The target was a glutaredoxin domain-containing protein from unclassified Caudoviricetes.

Target sequence: MSSEQFFIVYTKPKCPYCTLAVDLLNEHGKIFDVVDLLQDQKSMSYIKGRGCTTVPQVFTATQVGRHLQRKELIGGHADLVKYFKKKN

Starting nanobody, numbered sequentially along the chain: QVQLQESGGGLVQAGGSLRLSCAASGSIGSINVMGWYRQAPGKQRELVAHSFSNLPPYYADSVKGRFTISRDNAKNTVYLQMNSLKPEDTAVYYCNAIILDRDGNRVLYWGQGTQVTVSS

A model of the two together, with the target as the first chain:
Amino acid sequence: MSSEQFFIVYTKPKCPYCTLAVDLLNEHGKIFDVVDLLQDQKSMSYIKGRGCTTVPQVFTATQVGRHLQRKELIGGHADLVKYFKKKN
Amino acid sequence: QVQLQESGGGLVQAGGSLRLSCAASGSIGSINVMGWYRQAPGKQRELVAHSFSNLPPYYADSVKGRFTISRDNAKNTVYLQMNSLKPEDTAVYYCNAIILDRDGNRVLYWGQGTQVTVSS
Repeated sequence: MSSEQFFIVYTKPKCPYCTLAVDLLNEHGKIFDVVDLLQDQKSMSYIKGRGCTTVPQVFTATQVGRHLQRKELIGGHADLVKYFKKKN
Repeated sequence: QVQLQESGGGLVQAGGSLRLSCAASGSIGSINVMGWYRQAPGKQRELVAHSFSNLPPYYADSVKGRFTISRDNAKNTVYLQMNSLKPEDTAVYYCNAIILDRDGNRVLYWGQGTQVTVSS
């Protein structure tokens, strides 16, 4: 309850499921980053190296100082829906 | 280091308009998300609007149709046009941004806040 959960969403332009995932995070009042993979080659390489072939890819993140550090992969929009159902 | 500077708050009568600005300055690699939150006395901070570089903006239900967020990427600035203001919109409005710095670190910044007061 008291600890705040942060997120990072990997996206591409013109991606309806990316918009749905972001809307879901906004509806839950979460703070999150949104990464455009076409404009961020380091992130693209990371996502490909994880074996991820689709967008969105949603990760949890933690705040250390002012830094947001990526942690666990939740998955796509459907996985994010399931995540919030389990968290209440 | 990065600084967020808000401006444009003030006192306005119900039905009036204000335009808030939030400019980011400093050692900026890229800005992925900029947004506006607000906090009224005795209440929790709430999301008002988010601007994204590659997705449509998001608005809280309480402000949809009245508030418009926009971004000038050349100036690293986000704006919040607030129309048809109501006393319930009275709050301190905070800008935030998530910035990827030039070393690749993802960093969360908040502005100092700007007071908006809507008289009935």

Every structure and outcome here reflects a prediction model's view of the interface, not a laboratory measurement.

## Variant 1

Glutamate went in place of the binder's Phe52, which had rested against target Val22, Phe32 and Val34, and isoleucine in place of Pro56, which had grazed target Thr19. Carrying both, the binder was predicted to bind less well than the starting design. Glu52 kept those neighbours and hydrogen-bonded to target Asn26, while Ile56 made no lasting contact. A charge probably suited this hydrophobic patch poorly.

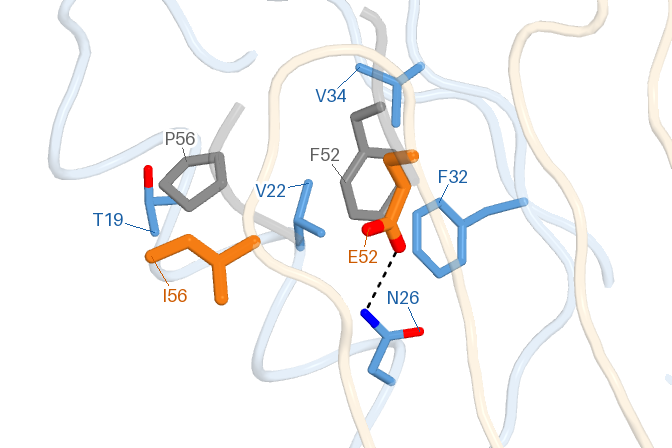
Glutamate in place of Phe52 and isoleucine in place of Pro56 (old side chains gray, new orange), with target Thr19, Val22 and Phe32 in blue. In every panel, a dashed line is a polar contact in that particular model; the discussion ignores those that don't recur across predictions.

## Variant 2

Valine went in place of Leu100, which had brushed target Asp40, and tyrosine in place of Arg106, which had touched target Ile8 and Leu68 and formed a salt bridge with Asp33. Given these mutations, the model expected diminished binding. Tyr106 reached target Val35 and Ser43, and Val100 only grazed target Asp33. Either the lost bridge or the shorter side chain at 100 may have been responsible.

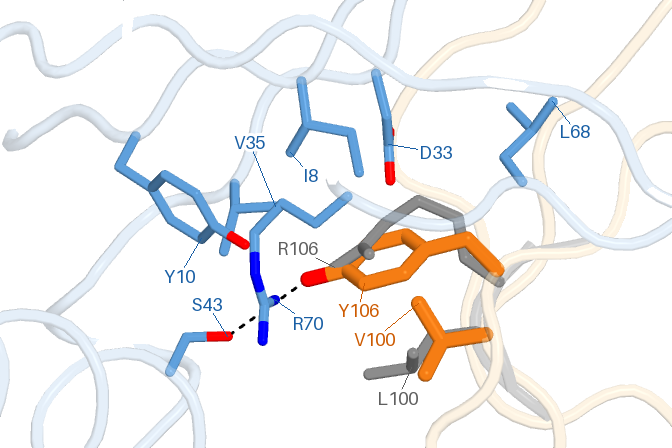
Tyrosine in place of Arg106 and valine in place of Leu100, with target Asp33, Val35 and Ser43.

## Variant 3

Aspartate went in place of Asn54, which had hydrogen-bonded to target Thr11 and leaned on Asp36. Following this mutation, the modelled complex showed essentially unchanged binding, and the starting design remained the working design. Asp54 lost the bond and faced a like charge in target Asp36, perhaps offset by a new salt bridge from binder Arg106 to target Asp40.

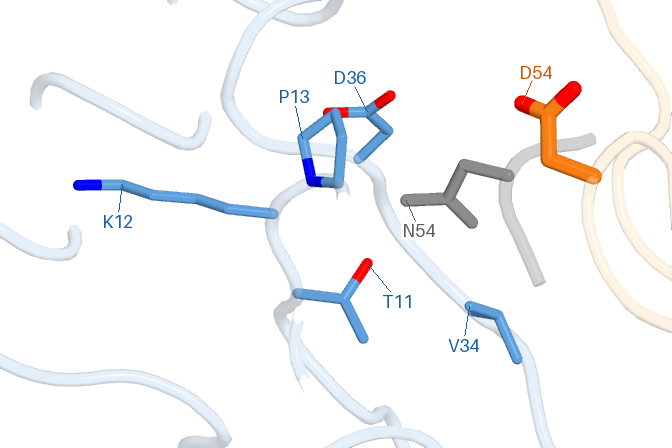
Aspartate in place of Asn54, with target Thr11 and Asp36.

## Variant 4

Tyrosine went in place of both Leu55, which had touched target Cys18 and Val22, and Arg106, the partner of target Asp33. According to the prediction, the pair made the binder better at holding the target, and this became the working design. Tyr55 covered target Thr19, Val22 and Val34, while Tyr106 hydrogen-bonded to target Asp40. Since Tyr106 had also appeared in a weaker variant, the broad ring at 55 was a plausible contributor, though it was not tested alone.

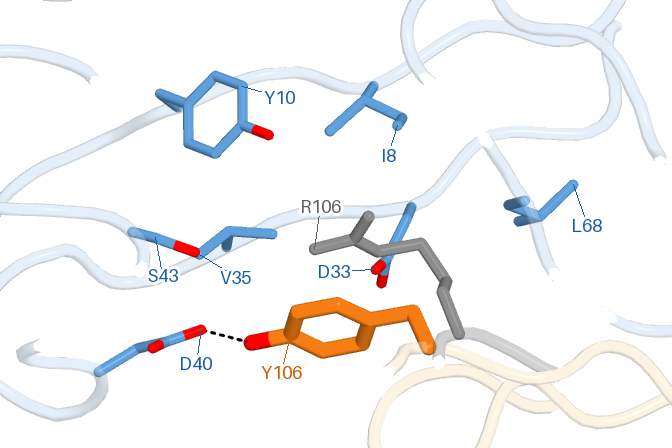
Tyrosine in place of Arg106, with target Asp33, Val35 and Asp40.

## Variant 5

Threonine went in place of the binder's Val33, which had skimmed target residues 32 to 34, and alanine in place of Ile98, which had contacted target Asp33 and Leu68. Carrying these, the binder was greatly impaired in predicted binding relative to the working design. Thr33 hydrogen-bonded to target Asp33, but Ala98 fell short of target Leu68. So small a side chain may have left a gap.

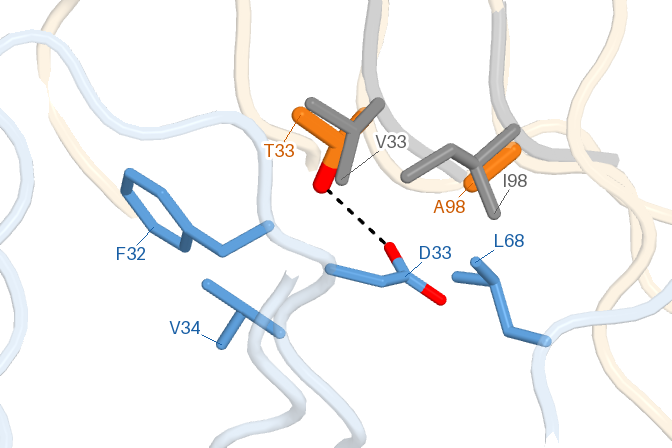
Threonine in place of Val33 and alanine in place of Ile98, with target Asp33 and Leu68.

## Variant 6

Lysine went in place of Tyr58, which had lain against target Asn26 and hydrogen-bonded to its backbone. Given this mutation, the model expected weaker binding. Lys58 still touched that asparagine but lacked the bond. A flexible, charged chain was probably a poor substitute for a flat ring tipped with a hydroxyl.

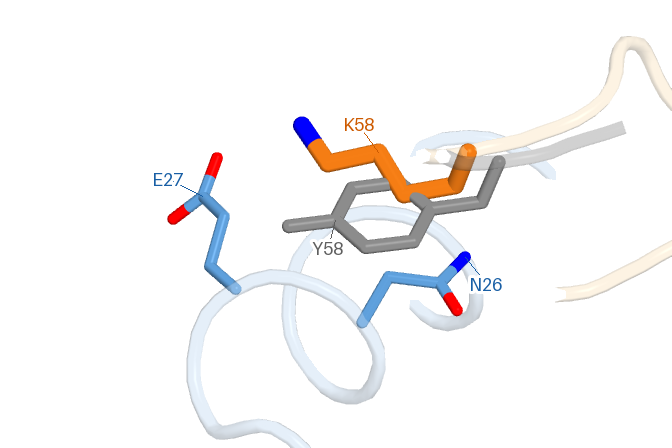
Lysine in place of Tyr58, with target Asn26 and Glu27.

## Variant 7

Isoleucine went in place of Phe52, on the target's hydrophobic patch, and serine in place of Leu108, which had nestled against target Phe6, Gln63 and Leu68. Following these mutations, the complex showed severely impaired predicted binding. The model could not place the binder reliably, so no new contacts could be read. Removing hydrophobic bulk from separate parts of the interface may have left too little to anchor it.

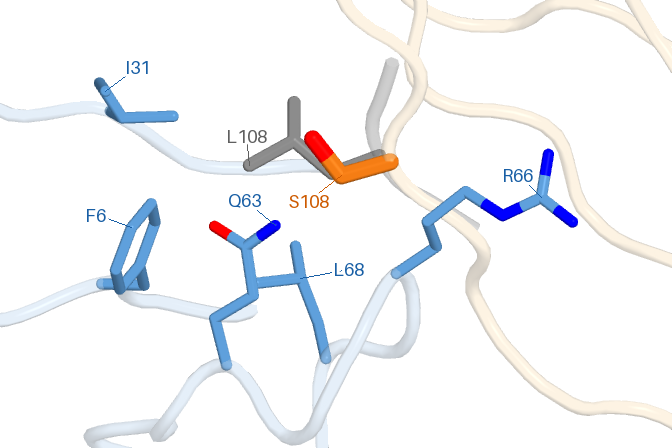
Serine in place of Leu108, with target Phe6, Gln63 and Leu68.

## Variant 8

Tryptophan went in place of Tyr55, which had covered target Thr19, Val22 and Val34, and arginine in place of Asn96, which had scarcely reached target Ile31. The prediction made this binder much worse at holding the target. Trp55 additionally touched target Thr11 and Cys18, and Arg96 formed a salt bridge with target Glu4. Yet binder Phe52 lost target Val22, and binder Tyr37 lost target Ile31, suggesting that the larger newcomers displaced useful neighbours.

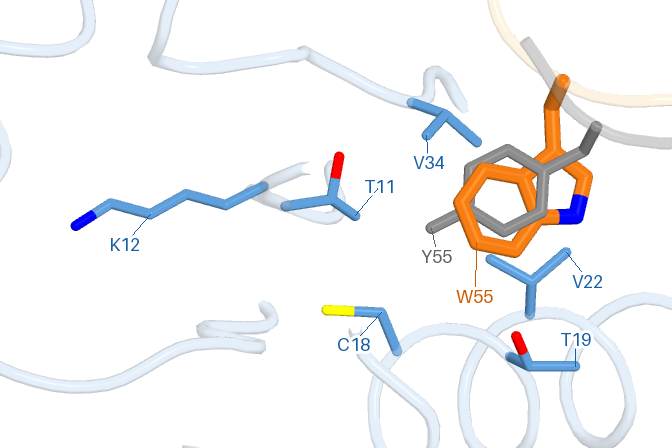
Tryptophan in place of Tyr55, with target Thr11, Cys18 and Val22.

## Variant 9

Phenylalanine went in place of Val107, which had sat against target Arg66 and His67. Carrying it, the binder was improved in predicted binding, and the mutation joined the working design. Phe107 kept the same partners, while binder Asn105 gained contact with target His67 and the backbone of binder Leu108 bonded to target Gln63. An aromatic ring probably offered a better face to the flat groups of arginine and histidine.

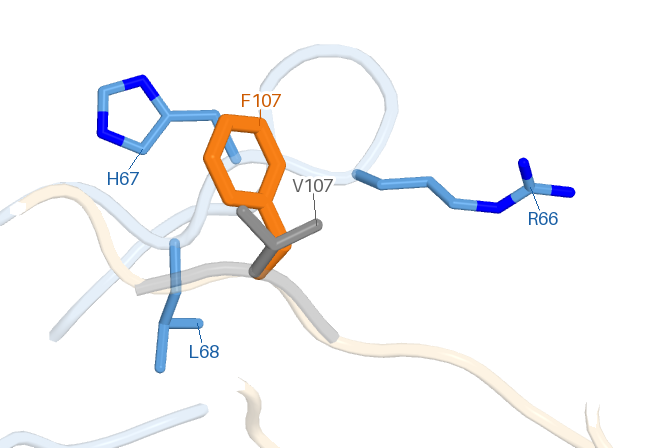
Phenylalanine in place of Val107, with target Arg66 and His67.

## Variant 10

Lysine went in place of the binder's Asn32, which had hydrogen-bonded to target Asp33 and the Val34 backbone, and isoleucine in place of Phe52, which had touched target Val22, Asn26, Phe32 and Val34. Given both, the model expected diminished binding. Lys32 traded those bonds for a salt bridge with target Asp33, and Ile52 reached only target Phe32 and Val34. The charge pair apparently could not cover the losses.

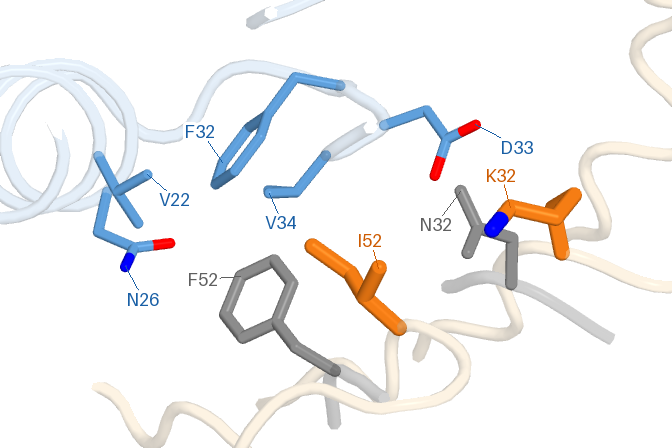
Isoleucine in place of Phe52 and lysine in place of Asn32, with target Val22, Asp33 and Val34.

## Variant 11

Glutamate went in place of His50, which had bonded to target Asn26 and touched Phe32, and tyrosine in place of Asn105, which had bonded to target Lys42 and touched His67. Following these mutations, the modelled complex showed impaired binding. Glu50 hardly reached its partners, and Tyr105 kept only target His67. The missing hydrogen bonds were a likely cause.

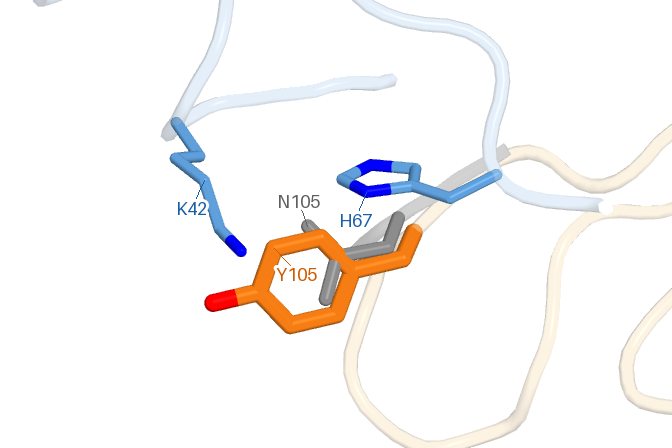
Tyrosine in place of Asn105, with target Lys42 and His67.

## Variant 12

Isoleucine went in place of Tyr58, which had rested on target Asn26, and leucine in place of Gly104, which had brushed target Lys42. According to the prediction, they made the binder far worse at holding the target. Ile58 added target Phe32 and Leu104 settled against target Lys42, but binder Asn32 and His50 lost hydrogen bonds. Losing either the ring or glycine's flexibility may have shifted the fit.

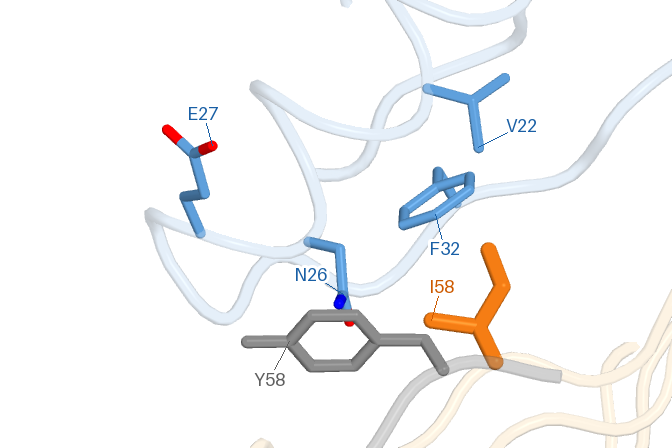
Isoleucine in place of Tyr58, with target Asn26 and Phe32.

## Variant 13

Serine went in place of Phe52 and asparagine in place of Tyr58, whose rings had together covered target Val22, Asn26, Phe32 and Val34. Carrying both, the binder fell far below the working design in predicted binding. No trustworthy arrangement of the complex emerged. Small polar side chains presumably could not replace that aromatic surface.

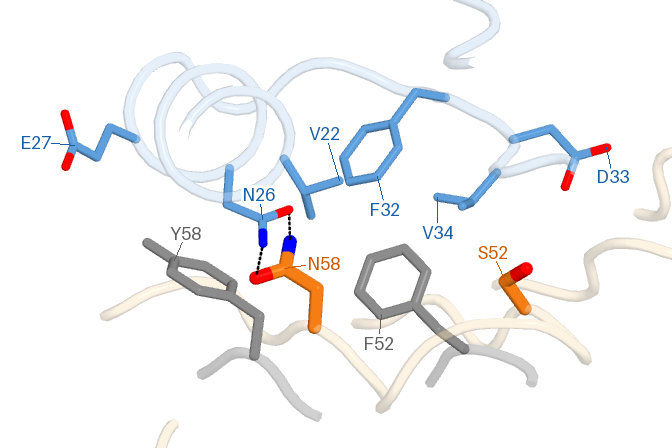
Serine in place of Phe52 and asparagine in place of Tyr58, with target Val22, Asn26 and Phe32.

## Variant 14

Glycine went in place of Phe52, the ring over target Val22, Asn26, Phe32 and Val34. Given this mutation alone, the model expected sharply diminished binding. Gly52 made no stable contact, though binder Asn54 and Tyr55 picked up parts of the patch. This was the most direct sign that the ring mattered, probably by filling that hydrophobic space.

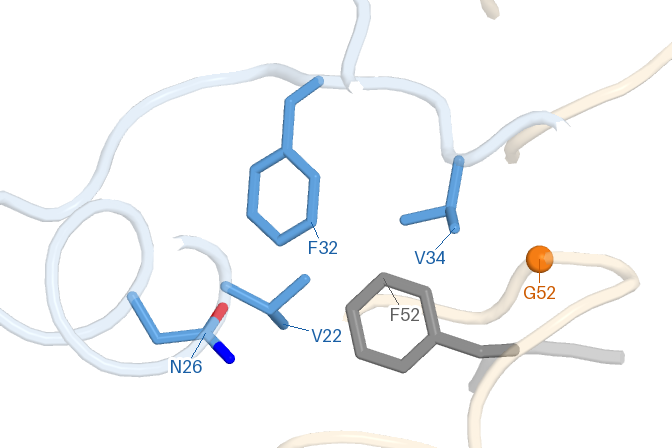
Glycine in place of Phe52, with target Val22, Phe32 and Val34.

## Variant 15

Valine went in place of Ile98, which had touched target Asp33, and threonine in place of Tyr106, which had contacted target Asp33, Val35 and Asp40. Following these mutations, the complex showed improved predicted binding, and both entered the working design. Val98 kept its contact, while Thr106 hydrogen-bonded to target Asp33 and pressed against Leu68. Binder Leu100 now reached target Val35 and Asp40, perhaps using room the tyrosine had vacated, and binder Asp103 formed a salt bridge with target Lys42.

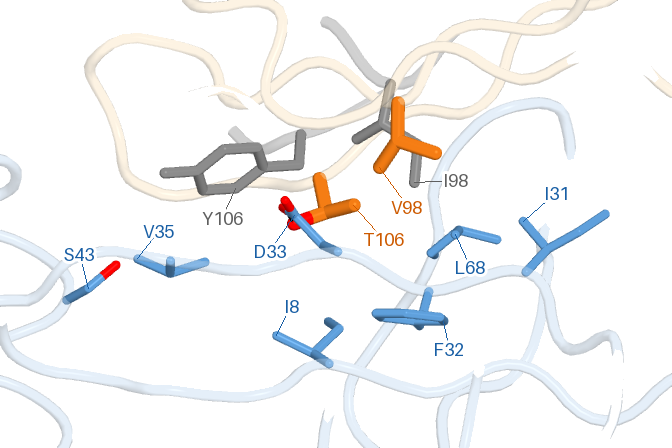
Threonine in place of Tyr106 and valine in place of Ile98, with target Asp33, Val35 and Leu68.

## Variant 16

Leucine went in place of Phe107, which had lain against target Arg66 and His67. According to the prediction, this left the binder much worse at holding the target. Leu107 kept both neighbours, but binder Leu100 lost target Val35 and Asp40. With valine and leucine both trailing phenylalanine, the position seemed to need a flat ring beyond simple hydrophobicity.

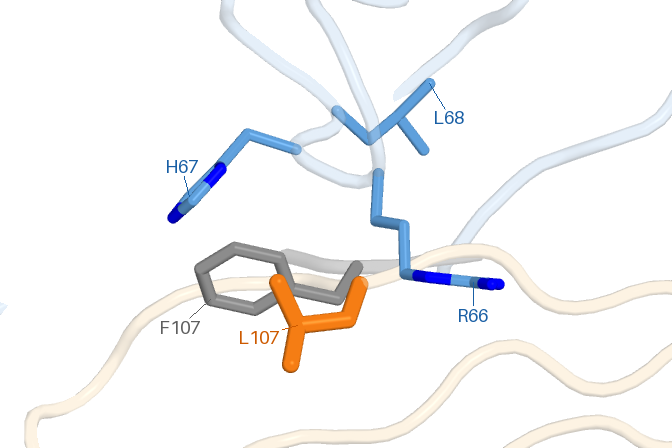
Leucine in place of Phe107, with target Arg66 and His67.

## Variant 17

Histidine went in place of Asn32, which had bonded to target Asp33 and the Val34 backbone, and threonine in place of Asn54, which had grazed target Asp36. Carrying the pair, the binder was greatly impaired in predicted binding. His32 preserved the bonds and Thr54 had no steady partner, so local contacts did not explain the drop. Farther away, binder Leu100 and Asp103 lost their partners.

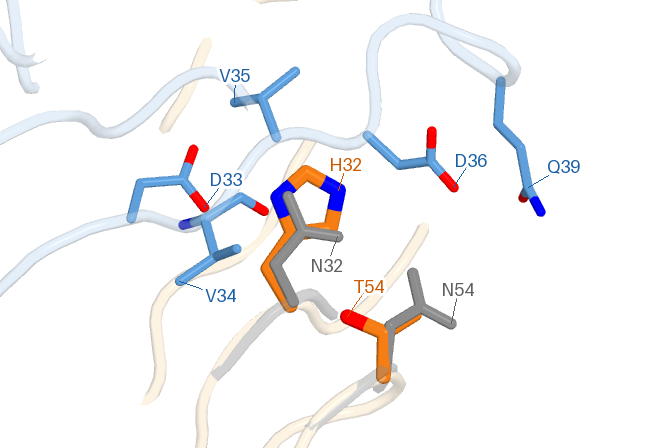
Histidine in place of Asn32 and threonine in place of Asn54, with target Asp33, Val34 and Asp36.

## Variant 18

Isoleucine went in place of Leu100, which had rested on target Val35 and Asp40. Given this mutation, the model expected far weaker binding. Ile100 merely brushed target Asp33, and the bridge from binder Asp103 to target Lys42 disappeared. Isoleucine matches leucine in size but branches nearer the backbone, which may have altered the loop's shape.

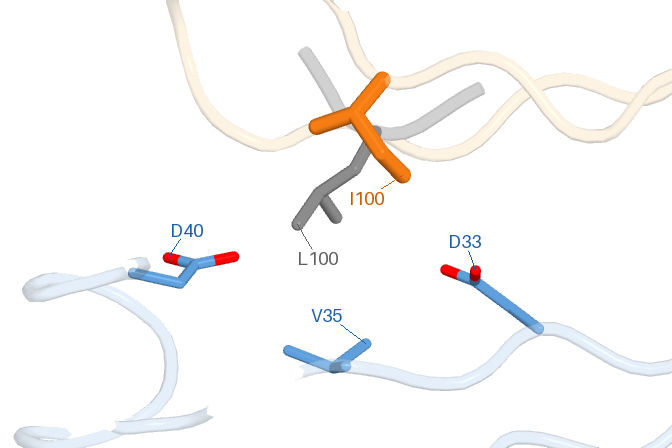
Isoleucine in place of Leu100, with target Asp33, Val35 and Asp40.

## What the target wanted

Variant 15 was the best design, with far better predicted binding than the start. It carried tyrosine in place of Leu55, valine in place of Ile98, threonine in place of Arg106 and phenylalanine in place of Val107.

Final sequence: QVQLQESGGGLVQAGGSLRLSCAASGSIGSINVMGWYRQAPGKQRELVAHSFSNYPPYYADSVKGRFTISRDNAKNTVYLQMNSLKPEDTAVYYCNAVILDRDGNTFLYWGQGTQVTVSS

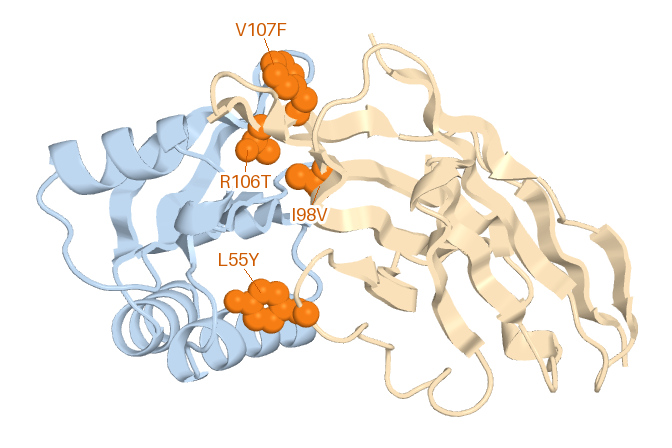
The whole final complex, with the target pale blue, the binder pale orange and side chains that differ from the start as orange spheres.

The predictions favored aromatic side chains in the binder's CDR2: Phe52 on the target's Val22, Phe32 and Val34 patch, Tyr55 beside it, and Tyr58 against target Asn26. In CDR3 they favored a ring at 107 against target Arg66 and His67, flanked by backbone hydrogen bonds from binder Thr106 and Leu108, and leucine at 100 reaching target Val35. Compact residues at 98 and 106 did well together beside target Asp33, while binder Asn32 and His50 supplied hydrogen bonds.

The predictions disfavored removing the rings at 52, 58 or 107 and moving the branch point at 100. Paired mutations also suggested caution with alanine at 98, tryptophan at 55 and new charges at 32, 50, 52 or 96. Added contacts were no guarantee of better modelled binding, especially when Phe52 lost part of its patch in exchange.